Mutations in a minibinder against a phage tail protein

The starting design was a 71-residue minibinder that laid two helices against a mainly helical patch of a phage tail protein. The target sequence used may be a single domain of that protein.

Target: MNCSENYYELIGSIEAYPDDAVTFSRPFNIEKKSDKPDFSVSGDRKISIQMKPKSGSLKESAETSVAGDSYEVTVSWEVEMVTQETYLQLETLKNSTNHLIVRTFGDGEMFVRAVSDGYEFQYEEDDGVISCTLTIRNVTGAQRVV

Starting design: SLSASDRNFLKEAIRVAKLFYEQREEPGEDDEDRREMLIMLLRYGLEKLEDDEDDEELKEEGRRLIAMLEA

Co-folded model of the target and the binder:
């Protein structure tokens, strides 16, 4: 059993897509690292994460076994400008399963596909700043979109 | 438009509140602070649509959820 980690700081943007708002137009190919996501989003359900500039990071841990690969992707960020829309966004992330598109500065775009059993979001407010942590456990990890 | 944005806020608040309510496993096990947050979000959404006469079914659903969460 082998474990590996990838770590990215300076995430440029994070978009979240509730699973009940997306329709994938073709079967997902687990073996393609750079497969471009091909889905449609119903209504105005895309969530553009409000985050403090330069507060975002993505960490991916990979574990290989005879049963196959498994991954844990953790995305973290901070929020400073707290409004009612901010809290609704955080509660939406907490109470639904959301796929992610994460862009890094200069390196492109990563897609993280969520499943309900492997999805966990937590946020905690301290001294006017909200710290957010979203963890997705899946079999594809953070897939680079080329 | 502004009214479309306010409608979407209330729709999403209702969706989230329903999910929260359905995920409660036992009485007294829910997070009181989060329940109060969801009630506040629902009230805020209703206030933004106070003068909107076209969305009465949506507003009634919001009011029903507040009553359910407060019970």
């Amino acid at each position: 059993m082998n474990c590996s980690e990838n770590y990215y700081e300076l995430i440029g943007s994070i978009e979240a897509y509730p699973d009940d708002a997306v329709t994938f137009s073709r079967p997902f190919n687990i073996e393609k690292k750079s497969d471009k996501p091909d889905f449609s989003v119903s209504g105005d359900r895309k969530i553009s994460i409000q985050m403090k500039p330069k507060s975002g990071s993505l960490k991916e841990s990979a574990e290989t076994s005879v049963a196959g690969d498994s991954y844990e992707v953790t995305v973290s960020w901070e929020v400073e400008m707290v409004t009612q829309e901010t809290y609704l966004q955080l509660e939406t992330l907490k109470n639904s399963t959301n796929h992610l598109i994460v862009r890094t500065f200069g390196d492109g775009e990563m897609f993280v596909r969520a499943v309900s059993d492997g999805y966990e979001f937590q946020y905690e407010e301290d001294d006017g700043v909200i710290s957010c942590t979203l963890t997705i456990r899946n079999v594809t990890g953070a897939q680079r979109v080329v | 438009s502004l009214s479309a944005s306010d409608r979407n806020f209330l729709k999403e608040a209702i969706r989230v509140a329903k999910l929260f309510y359905e995920q409660r496993e036992e009485p007294g096990e829910d997070d009181e602070d989060r329940r109060e947050m969801l009630i506040m979000l629902l009230r805020y959404g209703l206030e933004k649509l106070e003068d909107d006469e076209d969305d009465e079914e949506l507003k009634e659903e919001g009011r029903r959820l507040i009553a359910m969460l407060e019970a």

On the binder's first helix, F9, E12, V16 and L19 followed the target from Q84 to S96, while E12 and R15 formed salt bridges with the target's R45 and D20, respectively. On the second helix, R34, M37, L38, M40, L41 and Y44 covered the target from Q84 to N95. All structures and outcomes here were computed, not measured. Each mutant was built on and compared with the incumbent, the best design up to that point. Mutations always refer to the binder.

1. L19E and F20A changed the first helix, where L19 rested against the target's N95 and S96 and F20 grazed N95. The mutant's predicted engagement with the target remained steady, and the starting design was kept. E19 and A20 each only brushed N95, suggesting that leucine's closer contact with this polar spot contributed little.

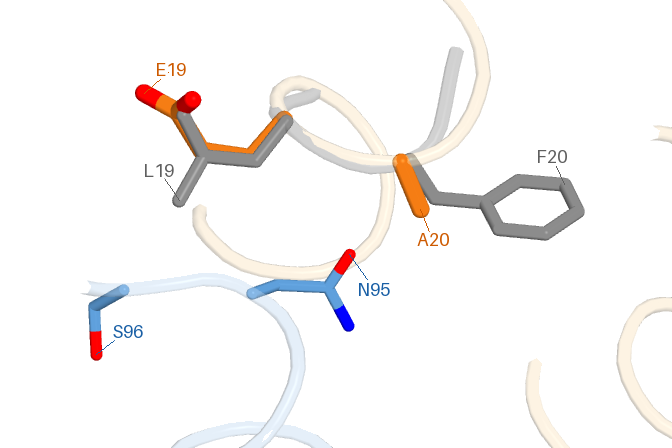
L19E and F20A beside target N95 and S96, with old side chains in gray, new ones in orange and target residues in blue. These views use one predicted model apiece and draw its polar contacts as dashes; the description keeps to bonds found in a majority of the models.

2. E12F replaced a first-helix glutamate that paired with the target's R45, lay against L88 and hydrogen-bonded to T92. Predicted binding deteriorated sharply, and the mutation was dropped. The mutant could not be placed reliably on the target. Phenylalanine offers neither polar interaction, and its ring may have been too bulky for the site.

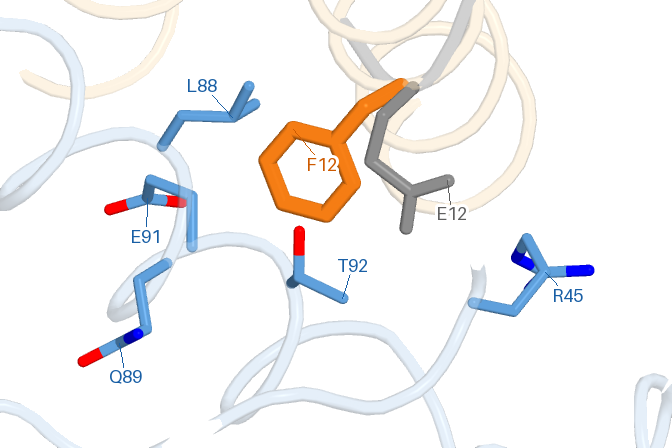
E12F laid onto the incumbent's pose, with target R45, L88, Q89, E91 and T92.

3. L41G removed a second-helix side chain that sat against the target's Q84, Y87 and L88. The computed affinity fell steeply, and L41 was retained. No dependable binding arrangement emerged. Glycine probably left a gap in a largely hydrophobic contact, and its flexibility may also have weakened the helix.

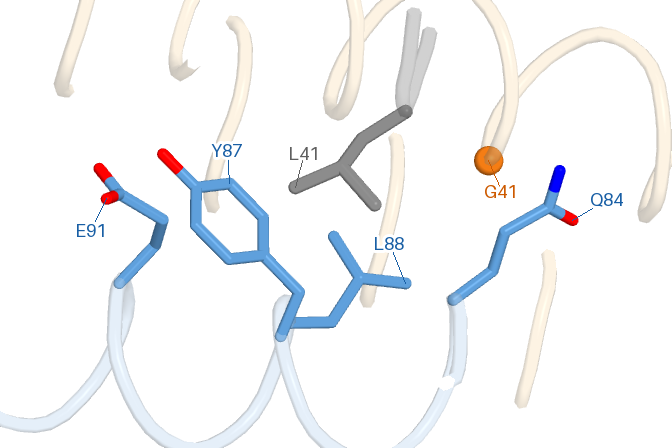
L41G with target Q84, Y87, L88 and E91.

4. E12Y put tyrosine in place of the glutamate that met the target's R45, L88 and T92. Here, modelled binding got much worse, and the incumbent stood. The binder's position was again uncertain. A hydroxyl group did not rescue the ring, which suggested that aromatic bulk or the loss of the acid was the difficulty.

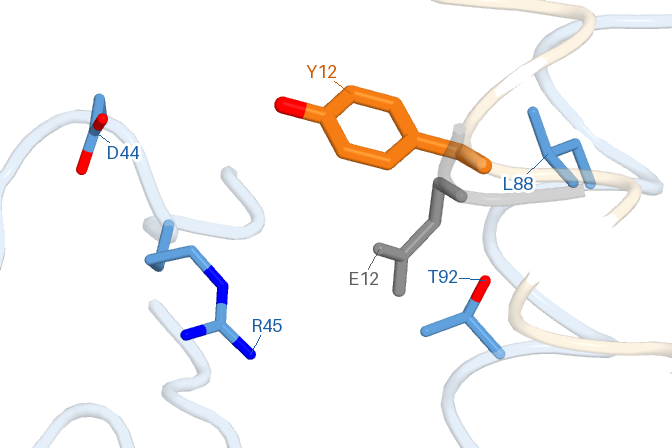
E12Y with target D44, R45, L88 and T92.

5. R34E was combined with E53P. On the second helix, R34 formed a salt bridge with the target's E91 and a hydrogen bond with N95, but lay against the like-charged K94. E53, in a loop, had no lasting target contact. Predicted engagement intensified, and this mutant became the incumbent. E34 formed a salt bridge with K94 and kept the N95 bond, although it now lay against the like-charged E91. P53 stayed clear of the target. Elsewhere, E12 lost its salt bridge to the target's R45, and R15 no longer leaned on that residue. Pairing with K94 may have been the better arrangement of charges, but an indirect effect of the proline could not be excluded.

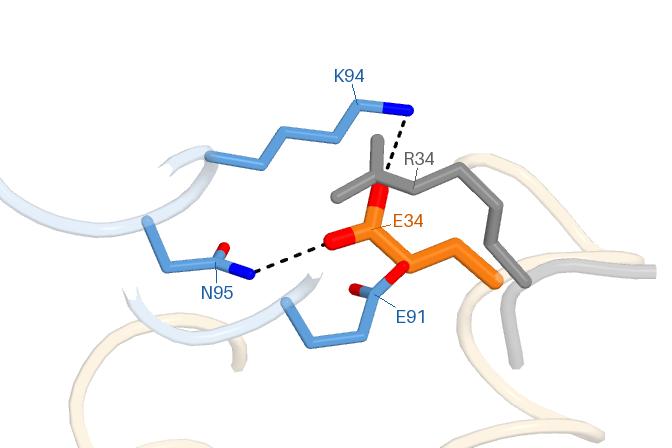
R34E with target E91, K94 and N95.

6. L19Y and L38F enlarged two leucines, L19 then touching the target's N95 and L38, on the second helix, touching E91. Binding was predicted to deteriorate, and neither mutation was kept. Each ring retained the leucine's partner, but V16 lost contact with the target's E91. Hydrogen bonds also disappeared from E12 to T92 and from the binder's Q23 to the backbone of N95, the latter a feature of the new incumbent. One or both rings may have pushed the first helix out of position.

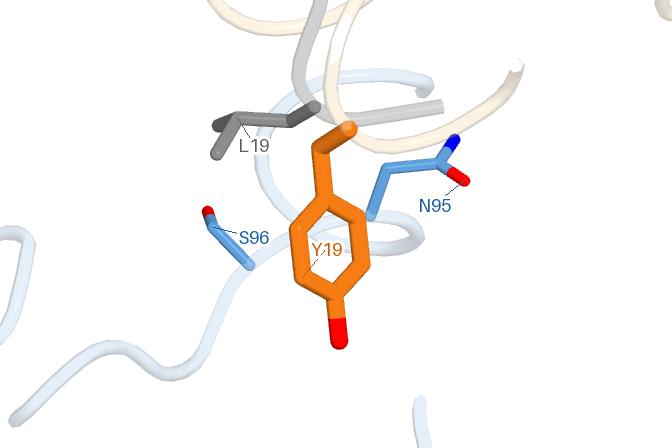
L19Y with target N95 and S96.

7. N8R and R15Y both lay on the first helix. N8 had no persistent target contact, and R15, by now without its D20 salt bridge, sat near the target's like-charged R45. The expected affinity rose, and both mutations were carried into a new incumbent. Y15 hydrogen-bonded to the target's D20, while R8 just reached K46. A neutral donor at position 15 plausibly served D20 without repelling R45, though the two mutations were not tested separately.

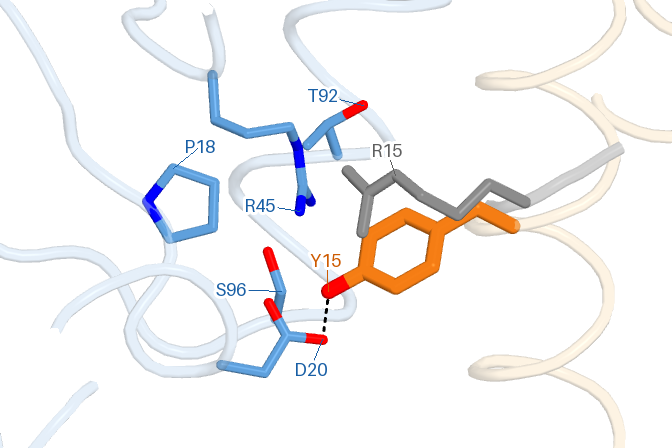
R15Y with target P18, D20, R45, T92 and S96.

8. L19Y was paired with L41T. L19 rested on the target's N95 and S96, and L41 on Q84, Y87 and L88. Modelled binding got far worse, and the pair was discarded. The prediction did not settle on a trustworthy complex. Threonine is shorter and more polar than leucine and may have left the Y87 and L88 surface uncovered, but the ring at position 19 could have shared the blame.

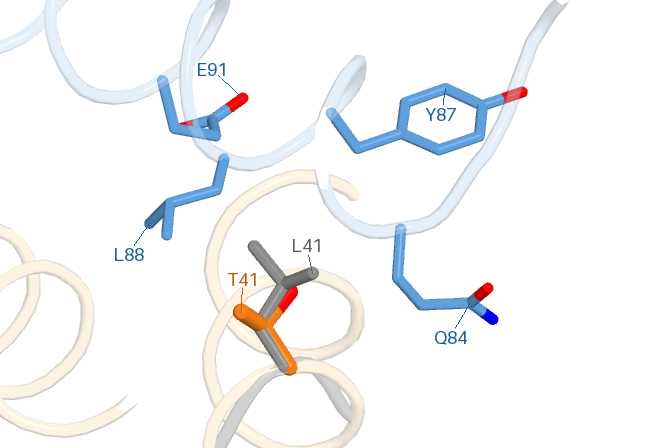
L41T laid onto the incumbent's pose, with target Q84, Y87, L88 and E91.

9. L19N placed a small amide where leucine met the target's N95 and S96. Predicted engagement held steady, leaving the incumbent in place. N19 gave up S96 but lay against N95 and hydrogen-bonded to its backbone. The binder's Q23 also moved against N95, L41 shifted from the target's Q84 to E91, and E34 lost its close contact with E91. The new bond may simply have offset what was lost.

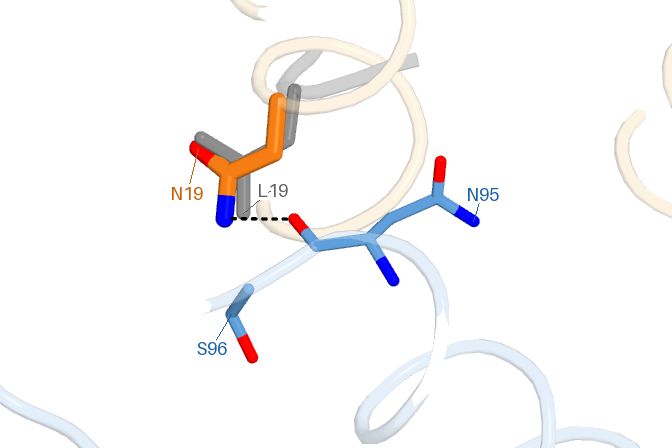
L19N with target N95 and S96.

10. E12D and L19S shortened two side chains. E12 touched the target's L88 and hydrogen-bonded to T92, while L19 touched N95 and S96. Computed binding remained comparable, and the mutant was not adopted. D12 kept only L88 and S19 only N95, and L41 and E34 shifted as in mutant 9. The T92 bond therefore appeared dispensable, at least while position 12 remained a small acid.

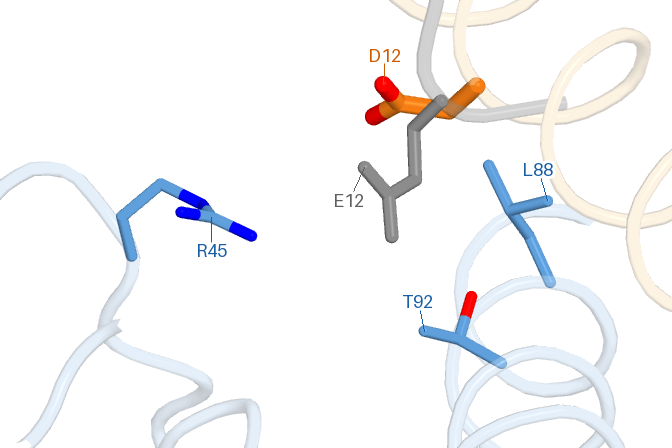
E12D with target R45, L88 and T92.

11. E34K and Y44R added positive charge to the second helix. E34 paired with the target's K94, lay against E91 and hydrogen-bonded to N95, and the binder's Y44 rested on Q84. The predicted affinity fell a long way, and both mutations were rejected. No reliable placement was found. K34 would have faced the like-charged K94, but the starting design had docked with arginine there, so charge alone seemed an incomplete explanation. Losing the tyrosine ring may also have mattered.

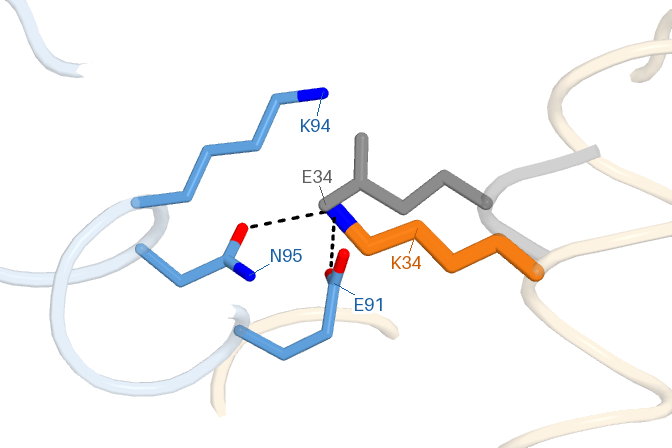
E34K with target E91, K94 and N95.

12. L19F came with D31K. L19 lay against the target's N95 and S96, and D31, in a binder loop, skimmed K94. In the model, binding got much worse, and the incumbent was unchanged. F19 kept both of leucine's partners, K31 made no stable contact, and Q23 lost its hydrogen bond to the target's N95 backbone. The ring may have displaced Q23, as could have happened in mutant 6, and reversing a charge near K94 may have added to the cost.

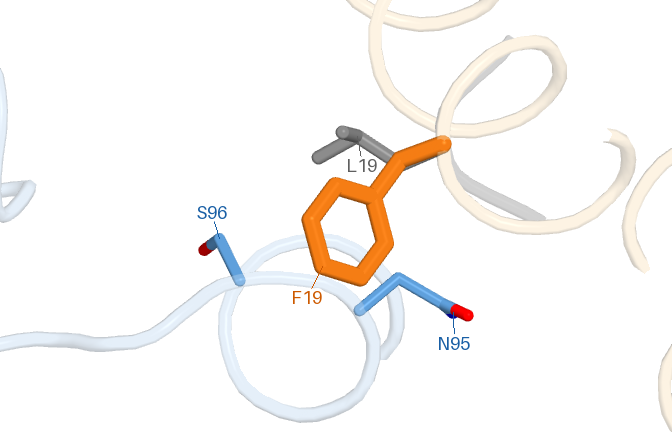
L19F with target N95 and S96.

13. Y15R and Q23T replaced first-helix residues that hydrogen-bonded to the target's D20 and N95 backbone, respectively. Predicted engagement faded, so Y15 and Q23 stayed. R15 again sat near the target's R45, T23 only grazed N95, and L41 moved from Q84 to E91. Both hydrogen bonds were gone and a repulsion had returned, any of which could have accounted for the decline.

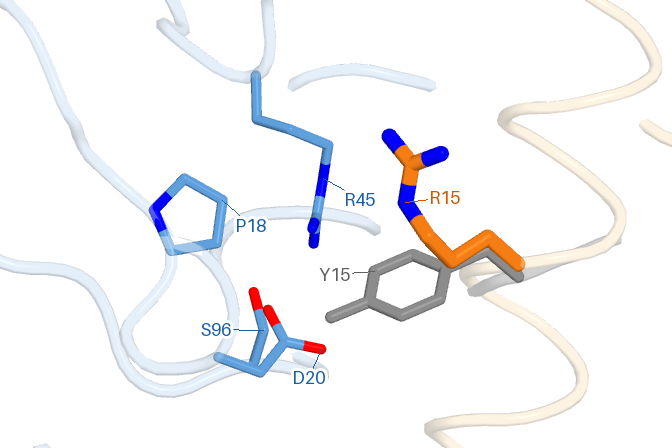
Y15R with target P18, D20, R45 and S96.

14. F9L and E12G trimmed the first helix where F9 covered the target's Q84, E85 and L88, and E12 met L88 and T92. Computed binding deteriorated greatly, and neither mutation was carried forward. The binder had no well-defined position on the target. Both mutations probably reduced the cover over L88, and glycine may have loosened the helix, but their shares could not be separated.

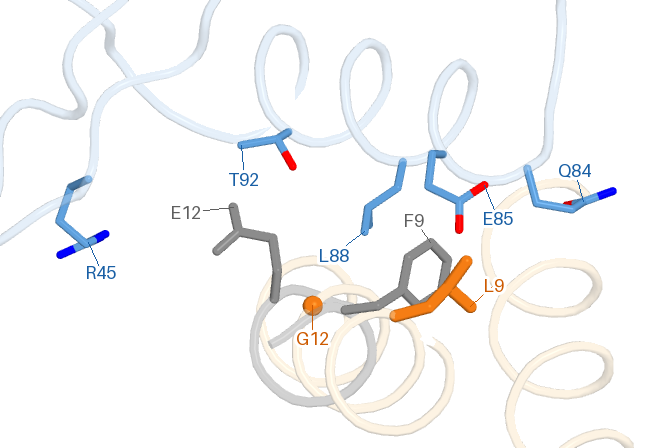
F9L and E12G with target R45, Q84, E85, L88 and T92.

15. E34K was combined with L41I. E34 contacted the target's E91, K94 and N95, and L41 contacted Q84, Y87 and L88. The modelled affinity dropped sharply, and the incumbent was retained. The complex could not be predicted with confidence. Lysine would have forfeited the K94 salt bridge, while isoleucine, which branches closer to the backbone, may have fitted leucine's space poorly. Either could have been responsible.

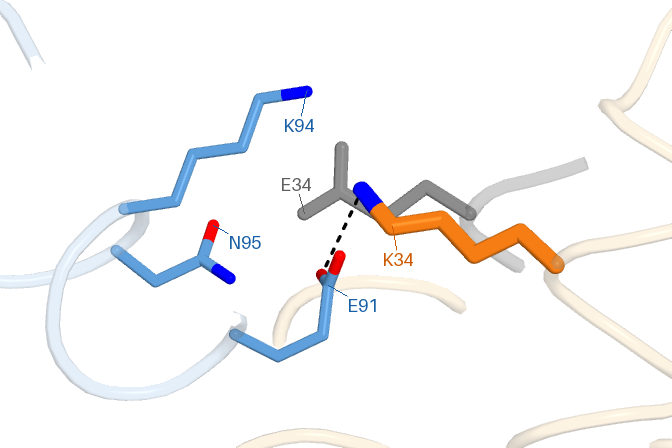
E34K with target E91, K94 and N95.

16. Y15W and L38Y enlarged the residues that hydrogen-bonded to the target's D20 and touched its E91, respectively. Predicted binding got far worse, and both were set aside. W15 lost D20 and leaned on S96, while Y38 kept its contact with E91 and added a hydrogen bond to it. However, E12 and Q23 lost their bonds to the target's T92 and N95, and L19 left S96. The same bonds had broken in mutant 6, which also had a ring at position 38, hinting that bulk there disturbed the first helix.

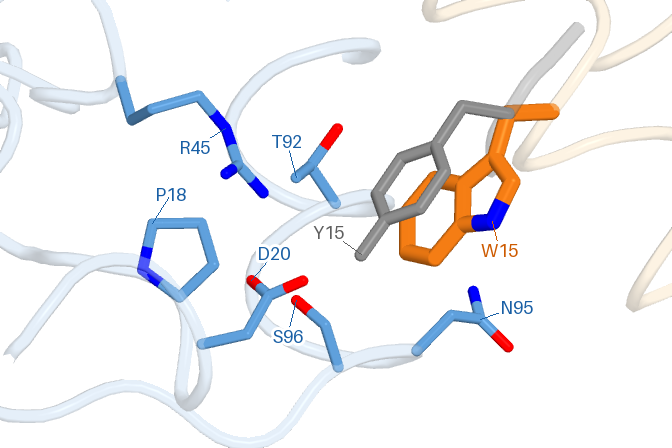
Y15W with target P18, D20, R45, T92, N95 and S96.

17. M37L changed a second-helix methionine that, in the incumbent, rested only on the target's Y87. Predicted engagement intensified, and the mutant became the incumbent. L37 lay against both Y87 and E91, regaining a contact that methionine had made in the starting design. The gain belonged to this single mutation, probably because the less flexible, helix-favoring leucine fitted more snugly against the ring of Y87 and the aliphatic part of E91.

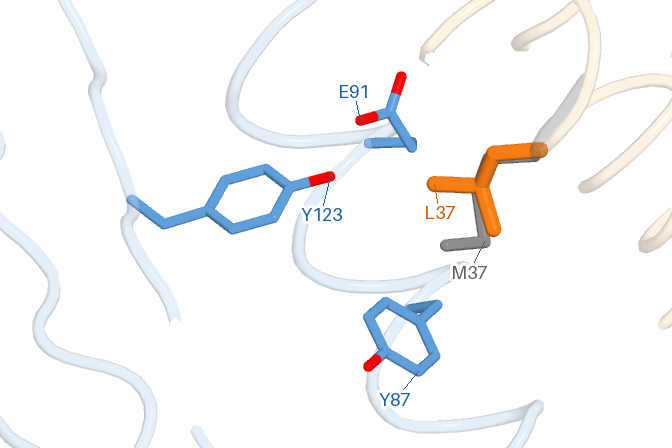
M37L with target Y87, E91 and Y123.

Mutant 17 was the best design overall. It carried N8R, R15Y, R34E, M37L and E53P, had a confidently modelled interface, and was predicted to bind far better than the starting design.

Final design: SLSASDRRFLKEAIYVAKLFYEQREEPGEDDEDERELLIMLLRYGLEKLEDDPDDEELKEEGRRLIAMLEA

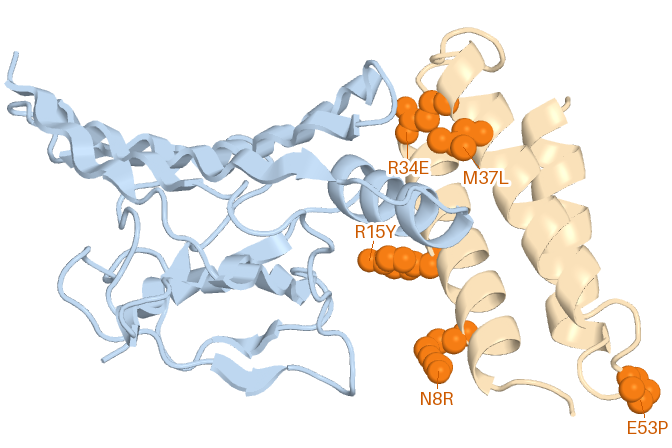
The final complex, with the target in pale blue, the binder in pale orange and the side chains that differ from the start as orange spheres.

The predictions favored close, largely hydrophobic cover over the target's Q84, Y87, L88 and E91. The binder supplied it with F9, L37, L38 and L41, flanked by V16, M40 and Y44. Single mutations supported leucine at positions 37 and 41 and argued against an aromatic ring at position 12, where a glutamate or aspartate beside the target's L88 was preferred.

Around that core, the predictions favored matched polar groups: a tyrosine at binder position 15 for the target's D20, a glutamate at 34 for K94 and N95, and a glutamine at 23 for the N95 backbone. Position 19 accepted leucine or a non-aromatic polar residue. The features to avoid were rings at 19 or 38, tryptophan or arginine at 15, lysine at 34, less bulk at 9, and glycine at 12. These preferences came from paired mutations, so they were less certain than those established singly.